A phenylalanine on a helix of the target, a NUMOD4 motif-containing HNH endonuclease from Actinomycetes, presents its ring to a 65-residue minibinder. Every structure described here, and the effect of every swap, is inferred from computational prediction rather than measured.

The target sequence is: MNSTQNMPEMWKPVVGYEGLYEVSDLGNVRSVDRTVIYKTGQPRHYKGQTLKLKPAHGYWRVELNRNGKPACFQVHRLVLAAFVGPLPEGKEVCHNNGNPGDNRLENLRYGTRSENQLDRVKHGTHHEVRKTHCPRGHRLADPNLRADQKRKGKRVCLACGRAAAYVSYRKELKPFKKQLADSYYEQILGYANEATPPGAHITITWKETQ

The starting binder is: QYDLPKRRKKAEEVTKKIIKEKGITREELEKKLRNLLPPATLKPAILFSLLANMTNEQIEAVLAQ

The predicted pose of the binder on its target:
Amino acid sequence: MNSTQNMPEMWKPVVGYEGLYEVSDLGNVRSVDRTVIYKTGQPRHYKGQTLKLKPAHGYWRVELNRNGKPACFQVHRLVLAAFVGPLPEGKEVCHNNGNPGDNRLENLRYGTRSENQLDRVKHGTHHEVRKTHCPRGHRLADPNLRADQKRKGKRVCLACGRAAAYVSYRKELKPFKKQLADSYYEQILGYANEATPPGAHITITWKETQ
Amino acid sequence: QYDLPKRRKKAEEVTKKIIKEKGITREELEKKLRNLLPPATLKPAILFSLLANMTNEQIEAVLAQ
């Protein structure tokens, strides 16, 4: 029998906000039950409440108040600081399953930037891995991939890169970059291997590709 | 998605319009395109495809060559 399946949610003080806020091993944040004594000597109870988290750039953030001063924090930072300890030099927070919205302690660790990037590629959450086409609509697949970027795990449009390189020192041609990119894409795909003479090109254009 | 047959069809429509309206030959238009634009590595069929998505201002710049 696995007794850990019945363990209650664990709460710890938010570092720097002891007595005010707590964070849980499930990534929840709450204000603490407390009593405030007014000038008149009258006590007033404030019941702890689970705080609303706000999304920001794929992560969850929360606003905490201390001494009348609000500050925003990434929830994953609060979880690791409370349960593991301060962020080590040169490290960042990694989400083991690649989901930046999943702030359960069991899904978090401190790791290097390289480990975090590899995890995101592995789980298909890295933005560049999920693209199928560049902004011009060119397919991000061989033969239209820059080899130097492919070795780095990036899928970058070769045609757009060639057009940008061509116009980079030819300022008067920059307005034509889009047309050049499309023409480089045709060349990369090997389209111009048709045997039709230039004067017969018109006859080809009224034949559809199937 | 990028549609090569559609782009080529559009380029031929623009080419025919230019030839008719300006009274120039296809050979003259090719020369103008090569004077303004592209690297020598573009084959003629690809060169004319440049016209498919040009603005009127870009076409006038080609014709001024």
């Amino acid at each position: 029998m696995n007794s850990t399946q019945n363990m209650p949610e664990m709460w710890k003080p938010v570092v720097g906000y002891e007595g005010l806020y707590e964070v849980s091993d499930l990534g929840n944040v709450r204000s603490v039950d407390r009593t405030v004594i007014y000038k008149t000597g009258q006590p007033r109870h404030y019941k702890g409440q689970t705080l609303k988290l706000k999304p920001a750039h794929g992560y969850w953030r929360v606003e905490l108040n201390r001494n009348g001063k609000p500050a925003c924090f990434q929830v994953h930072r609060l979880v690791l600081a409370a349960f593991v300890g301060p962020l080590p030099e040169g490290k960042e927070v990694c989400h083991n399953n690649g989901n930046p919205g999943d702030n359960r302690l069991e899904n978090l660790r401190y790791g290097t930037r390289s480990e975090n990037q590899l995890d995101r590629v592995k789980h298909g959450t890295h933005h560049e891995v999920r693209k199928t086409h560049c902004p011009r609509g060119h397919r991000l697949a061989d033969p239209n991939l820059r080899a130097d970027q492919k070795r780095k795990g990036k899928r970058v449009c070769l045609a757009c890169g060639r057009a940008a390189a061509y116009v980079s020192y030819r300022k008067e041609l920059k307005p034509f970059k889009k047309q050049l990119a499309d023409s480089y894409y045709e060349q990369i795909l090997g389209y111009a291997n048709e045997a039709t003479p230039p004067g017969a090109h018109i006859t080809i254009t009224w034949k559809e590709t199937q | 998605q990028y549609d090569l047959p559609k782009r080529r069809k559009k380029a031929e429509e623009v080419t025919k319009k230019i030839i008719k309206e300006k009274g120039i030959t296809r050979e003259e238009l090719e020369k103008k395109l090569r004077n303004l634009l592209p690297p020598a590595t573009l084959k003629p069929a690809i060169l004319f495809s440049l016209l498919a998505n040009m603005t009127n201002e870009q076409i006038e710049a080609v014709l001024a060559q």

That ring, Phe176, forms a hydrophobic patch with the target's Leu173 and Leu180, beside a polar stretch of Gln179, Asp182, Ser183, Glu186 and Gln187. Each mutant is made from the best design so far, the incumbent, and compared with it.

K16E reverses a charge in binder helix 1, where Lys16 has no lasting contact with the target. For this mutant, predicted affinity holds steady. The glutamate also finds no partner, which probably explains the indifference, and the starting design stays.

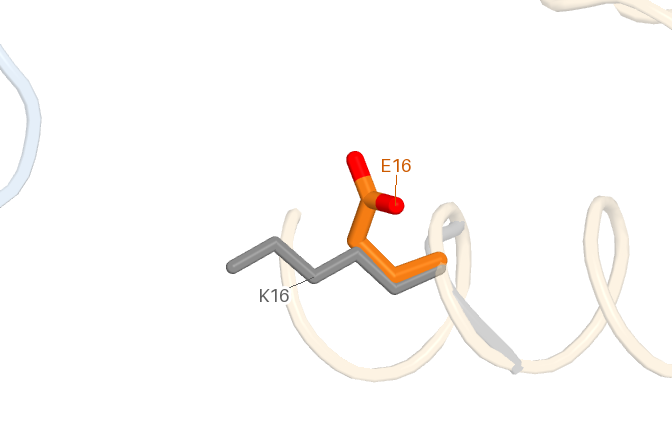
K16E, with the old binder laid onto the new pose, the old side chain gray and the new orange; target residues, blue elsewhere, are too distant to draw. The close-ups each come from a single predicted structure, whose polar contacts are dashed; a bond that most other predictions lack is treated as absent in the text.

R8D replaces a helix 1 arginine that forms a salt bridge with target Glu186 and lies against Tyr191. Binding is likely far worse than the incumbent's. The mutant cannot be placed reliably on the target, so its contacts are unknown, but repulsion between the aspartate and Glu186 is a plausible cause.

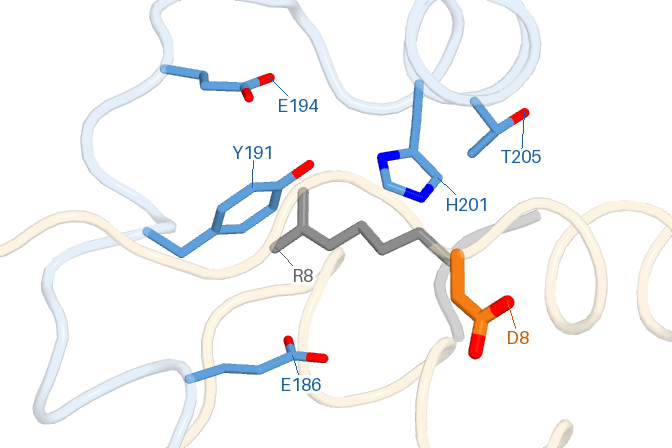
R8D laid onto the earlier pose, near target Glu186, Tyr191 and Glu194.

R26L removes a helix 2 arginine that has no regular partner on the target. The prediction: no change in binding. Leucine is equally unengaged, suggesting that this position contributes little to recognition.

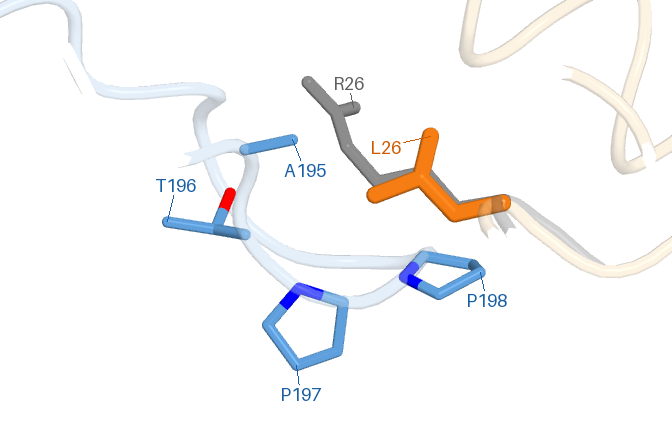
R26L, with the old binder laid onto the new pose, near target Ala195 to Pro198.

T41H alters a binder loop residue whose backbone hydrogen-bonds to target Gln187. Calculations indicate that the swap is neutral toward complex formation. Histidine keeps that bond and adds one to target Tyr184, perhaps only repaying the cost of displacing water. Threonine stays.

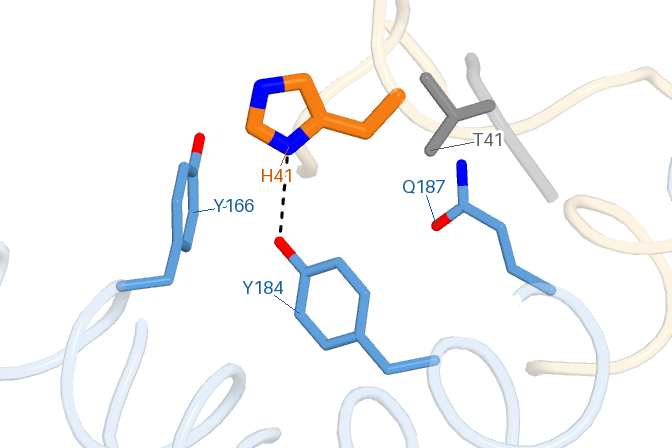
T41H beside target Tyr166, Tyr184 and Gln187.

L37F enlarges a loop leucine that rests on target Phe176. For this mutant, predicted affinity improves. The new ring reaches Leu173 and Leu180 as well as Phe176, and binder Ser49 gains a hydrogen bond to target Ser183. Fuller coverage of the hydrophobic patch is the likely benefit, and L37F becomes the incumbent.

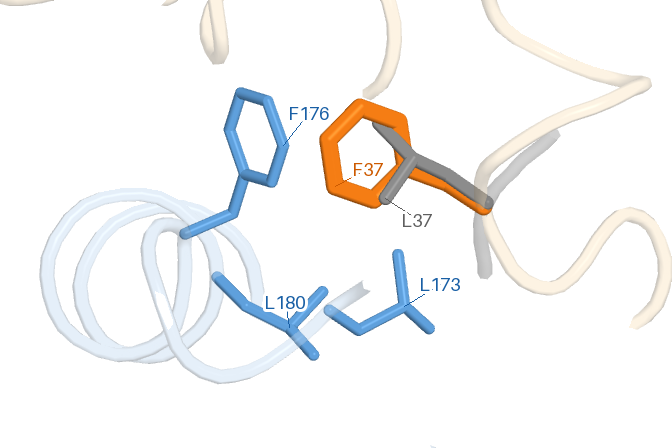
L37F beside target Leu173, Phe176 and Leu180.

L36V shortens the neighbouring helix 2 leucine, which touches target Leu173 and Phe176. Binding is expected to be weaker than the incumbent's. Valine keeps only Phe176, and binder Phe37 also loses Leu173. A new hydrogen bond from binder Asn53 to target Asp182 apparently cannot compensate for uncovering that edge of the patch.

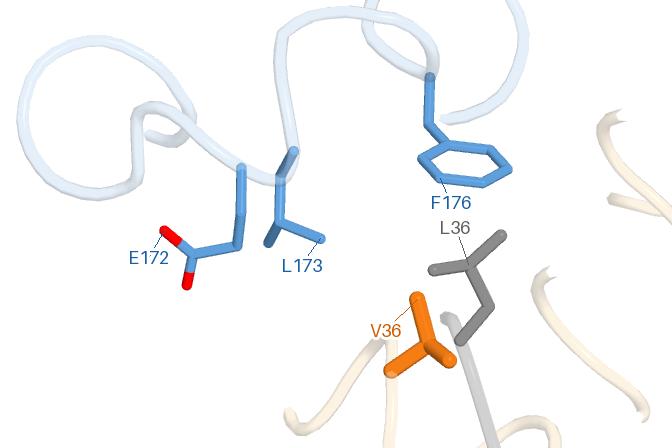
L36V beside target Glu172, Leu173 and Phe176.

M54I puts a branched side chain in place of a loop methionine lying against target Phe176 and Gln179. The modelled result: binding unchanged. Isoleucine only grazes both residues, so close packing here seems dispensable.

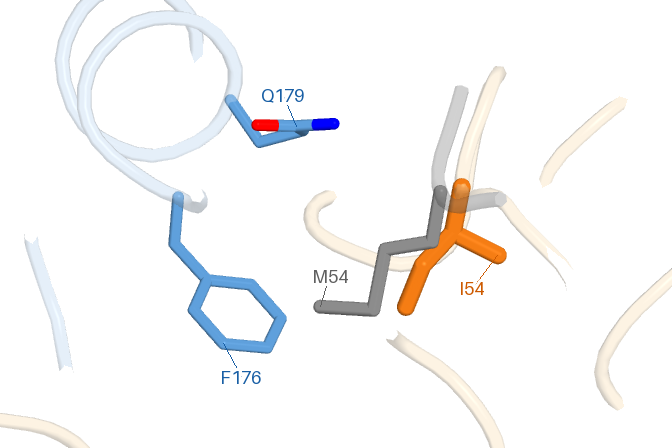
M54I, with the old binder laid onto the new pose, beside target Phe176 and Gln179.

I46P changes a helix 3 isoleucine that contacts target Ser183, Glu186 and Gln187, with a backbone hydrogen bond to Ser183. Calculations indicate that the swap strongly favors complex formation. Proline keeps that bond and trades Glu186 for target Ala192. In the preceding binder loop, Leu42 now meets Ser183 and the Lys43 backbone bonds to Gln187, although binder Ser49 loses its bond to Ser183. Proline is often comfortable near the start of a helix, and its rigidity may settle the loop against the target. The incumbent is now L37F+I46P.

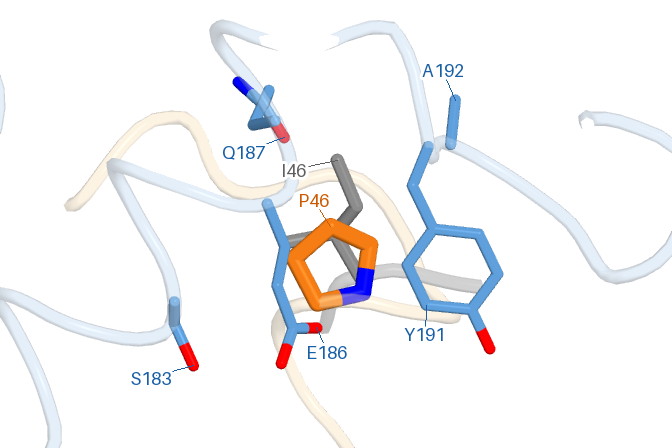
I46P beside target Ser183, Glu186, Gln187 and Ala192.

A61M lengthens a helix 4 alanine that just brushes target Phe176. Computed affinity stays level. Methionine makes fuller contact with the ring, but several binder residues already surround it, and another may add little.

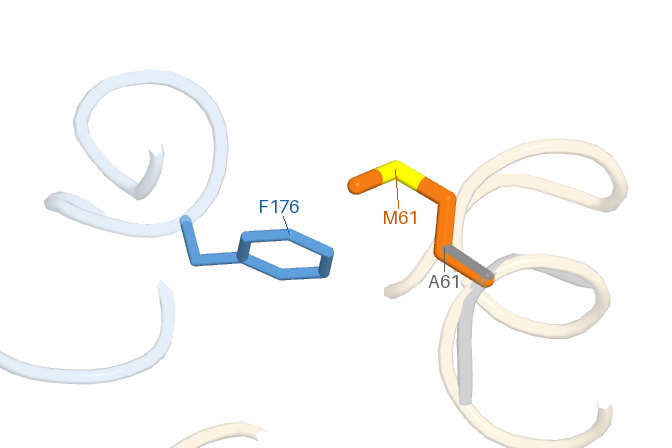
A61M, with the old binder laid onto the new pose, beside target Phe176.

R8V returns to binder Arg8, which in this incumbent hydrogen-bonds to the backbone of target Glu194. Binding is likely equal to the incumbent's. Valine takes over the contact with target Tyr191 from binder Leu4, amid other gains and losses that may cancel. The positive charge appears unnecessary in this background.

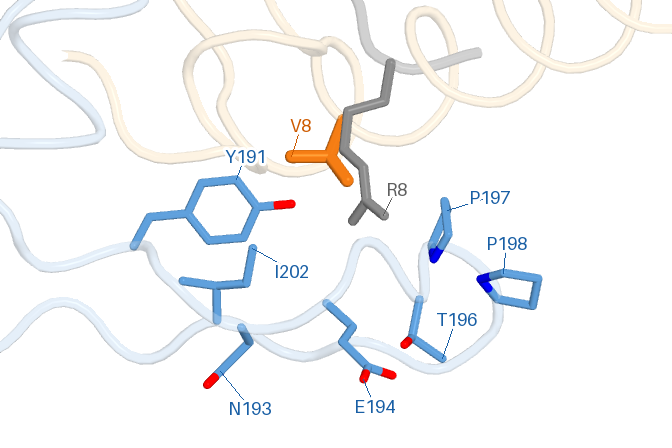
R8V beside target Tyr191, Glu194 and Ile202.

A40M extends a loop alanine that makes no consistent target contact. The prediction: neither a better nor a worse binder. Methionine reaches target Tyr166 and binder Leu42 gains target Gln187, but the added contacts bring no evident benefit.

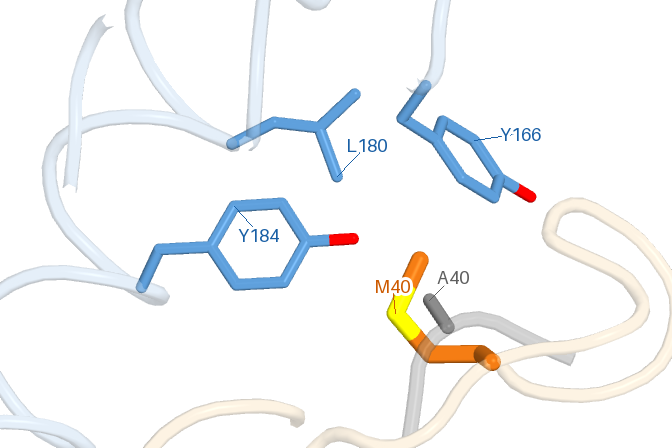
A40M beside target Tyr166, Leu180 and Tyr184.

L4M exchanges a helix 1 leucine that sits against target Glu186 and Tyr191. The swap is calculated to leave complex formation unaffected. Methionine retains only Glu186, and the backbone of binder Asn53 loses its hydrogen bond to target Gln179. New contacts from binder Gln1 and Tyr2, to target His133 and Glu186 respectively, may offset these losses.

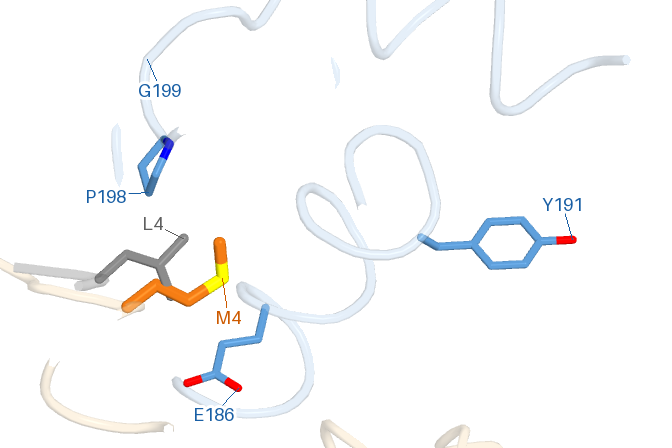
L4M beside target Glu186, Tyr191 and Pro198.

R8K keeps the charge of binder Arg8 while replacing the group that bonds to the backbone of target Glu194. For this mutant, predicted affinity is about the same. Lysine lies against target Glu186 instead, again suggesting that the Glu194 bond matters little.

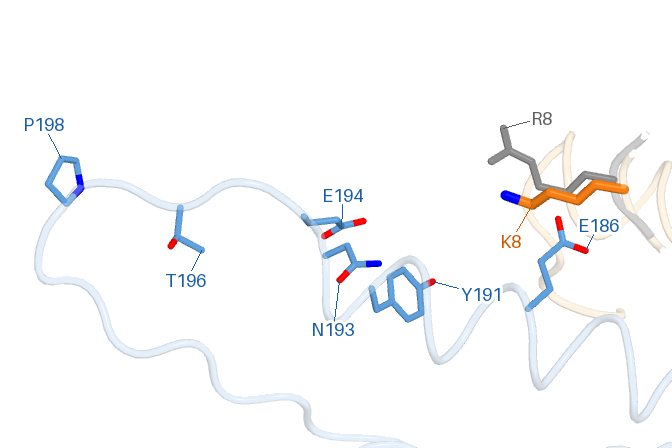
R8K beside target Glu186, Tyr191 and Glu194.

M54Y introduces a phenol where the incumbent's methionine touches only target Phe176. Binding is predicted to be far weaker than the incumbent's. Tyrosine contacts both Phe176 and Gln179, while binder Asn53 loses its backbone bond to Gln179. L4M loses that bond without penalty, so the contacts do not explain the drop. The ring's bulk or its hydroxyl may be poorly accommodated.

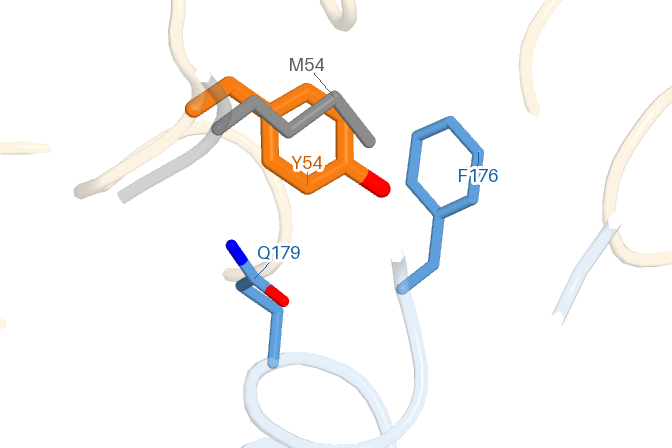
M54Y beside target Phe176 and Gln179.

F37I removes the binder ring that now rests on target Phe176 and Leu180. The computed result: a worse binder. Isoleucine touches target Tyr166, Leu173 and Leu180 and makes a backbone bond to Tyr166, but it misses Phe176, and binder Asn53 again loses its bond. Since leucine also trails phenylalanine here, a broad aromatic face probably suits the patch better than an aliphatic chain.

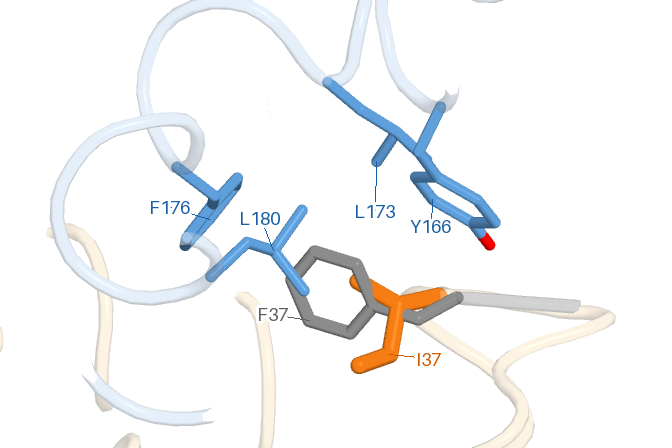
F37I beside target Tyr166, Leu173, Phe176 and Leu180.

P39G replaces a loop proline that has no persistent target contact in the incumbent. Calculations indicate that the swap favors complex formation. Glycine only skims target Tyr166, too little to explain the gain, but a freer backbone may let neighbouring loop residues fit better. The incumbent becomes L37F+P39G+I46P.

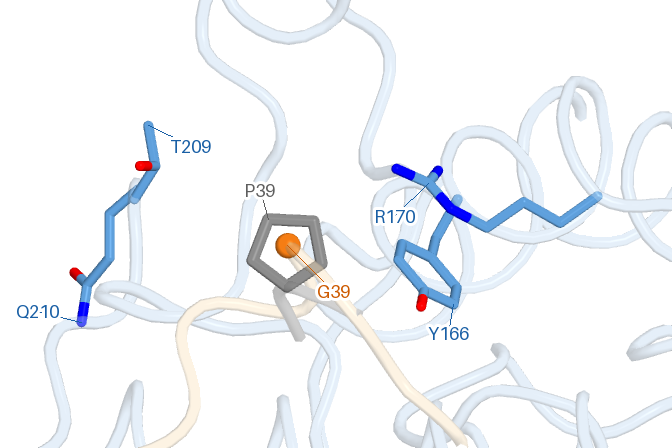
P39G beside target Tyr166 and Arg170.

M54F substitutes a plain aromatic ring for the methionine on target Phe176. Modelled affinity holds steady. Phenylalanine contacts Phe176 and Gln179, as tyrosine does. This points to the hydroxyl as tyrosine's liability, although the two mutants come from different incumbents.

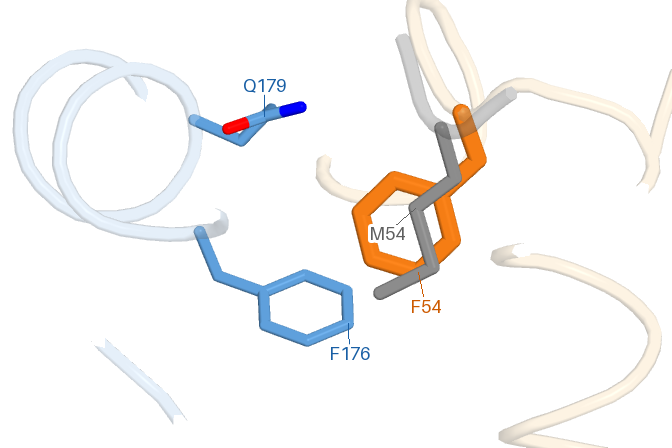
M54F beside target Phe176 and Gln179.

R8Q neutralizes binder Arg8, now only in glancing contact with target Glu186 and Tyr191. Binding is expected to match the incumbent's. Glutamine hydrogen-bonds to Glu186, and the swap is not kept. Of the residues tried here only aspartate is penalized, albeit in an earlier background, which is consistent with an aversion to negative charge.

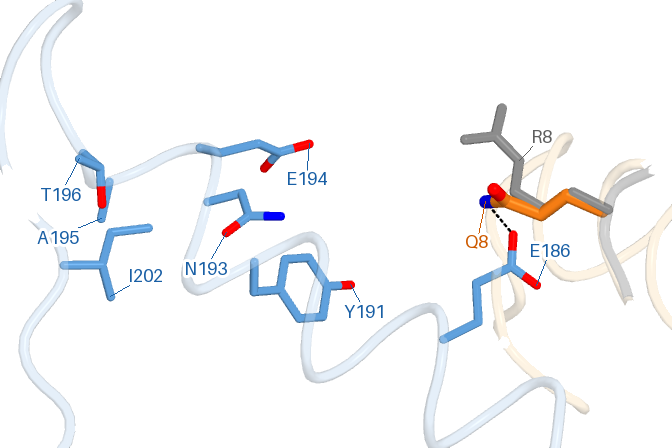
R8Q beside target Glu186, Tyr191 and Glu194.

The best design overall is L37F+P39G+I46P, which has a confidently modelled interface and is predicted to bind far better than the start.

Its sequence is: QYDLPKRRKKAEEVTKKIIKEKGITREELEKKLRNLFPGATLKPAPLFSLLANMTNEQIEAVLAQ

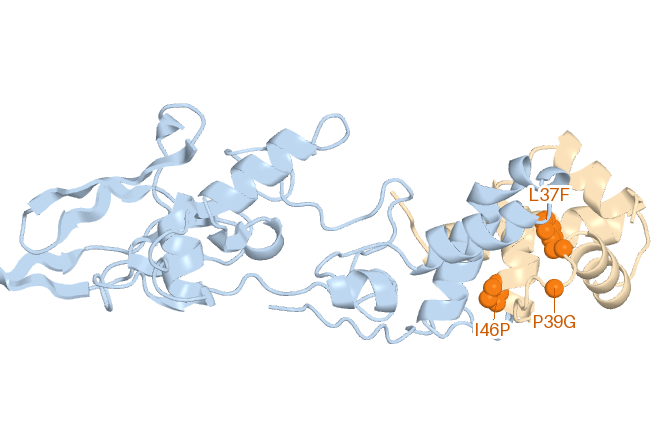
The final complex, with the target pale blue, the binder pale orange and the side chains that differ from the start as orange spheres.

The predictions favor a binder that covers the target's Leu173, Phe176 and Leu180 with ample hydrophobic side chains: leucine over valine at binder position 36, and phenylalanine over leucine or isoleucine at 37. They also favor glycine at 39 and, most strongly, proline at 46, probably for their effects on shape. In the best design, the loop leading into that proline offers backbone hydrogen bonds to target Tyr166, Tyr184 and Gln187.

Several other binder residues hold their places in the modelled interface, though no swap tests them. Arg7 forms salt bridges with target Asp182 and Glu186, Tyr2 hydrogen-bonds to Glu186, Leu50 lies against target Gln179, Leu180 and Ser183, and Gln58 bonds to Gln179 and the backbone of target Pro175.

Binder position 54 accepts methionine, isoleucine or phenylalanine, and position 8 accepts the basic and neutral residues tried, but the predictions warn against tyrosine at 54 and aspartate at 8. Extra side-chain contacts at 40, 41 and 61 bring no predicted gain.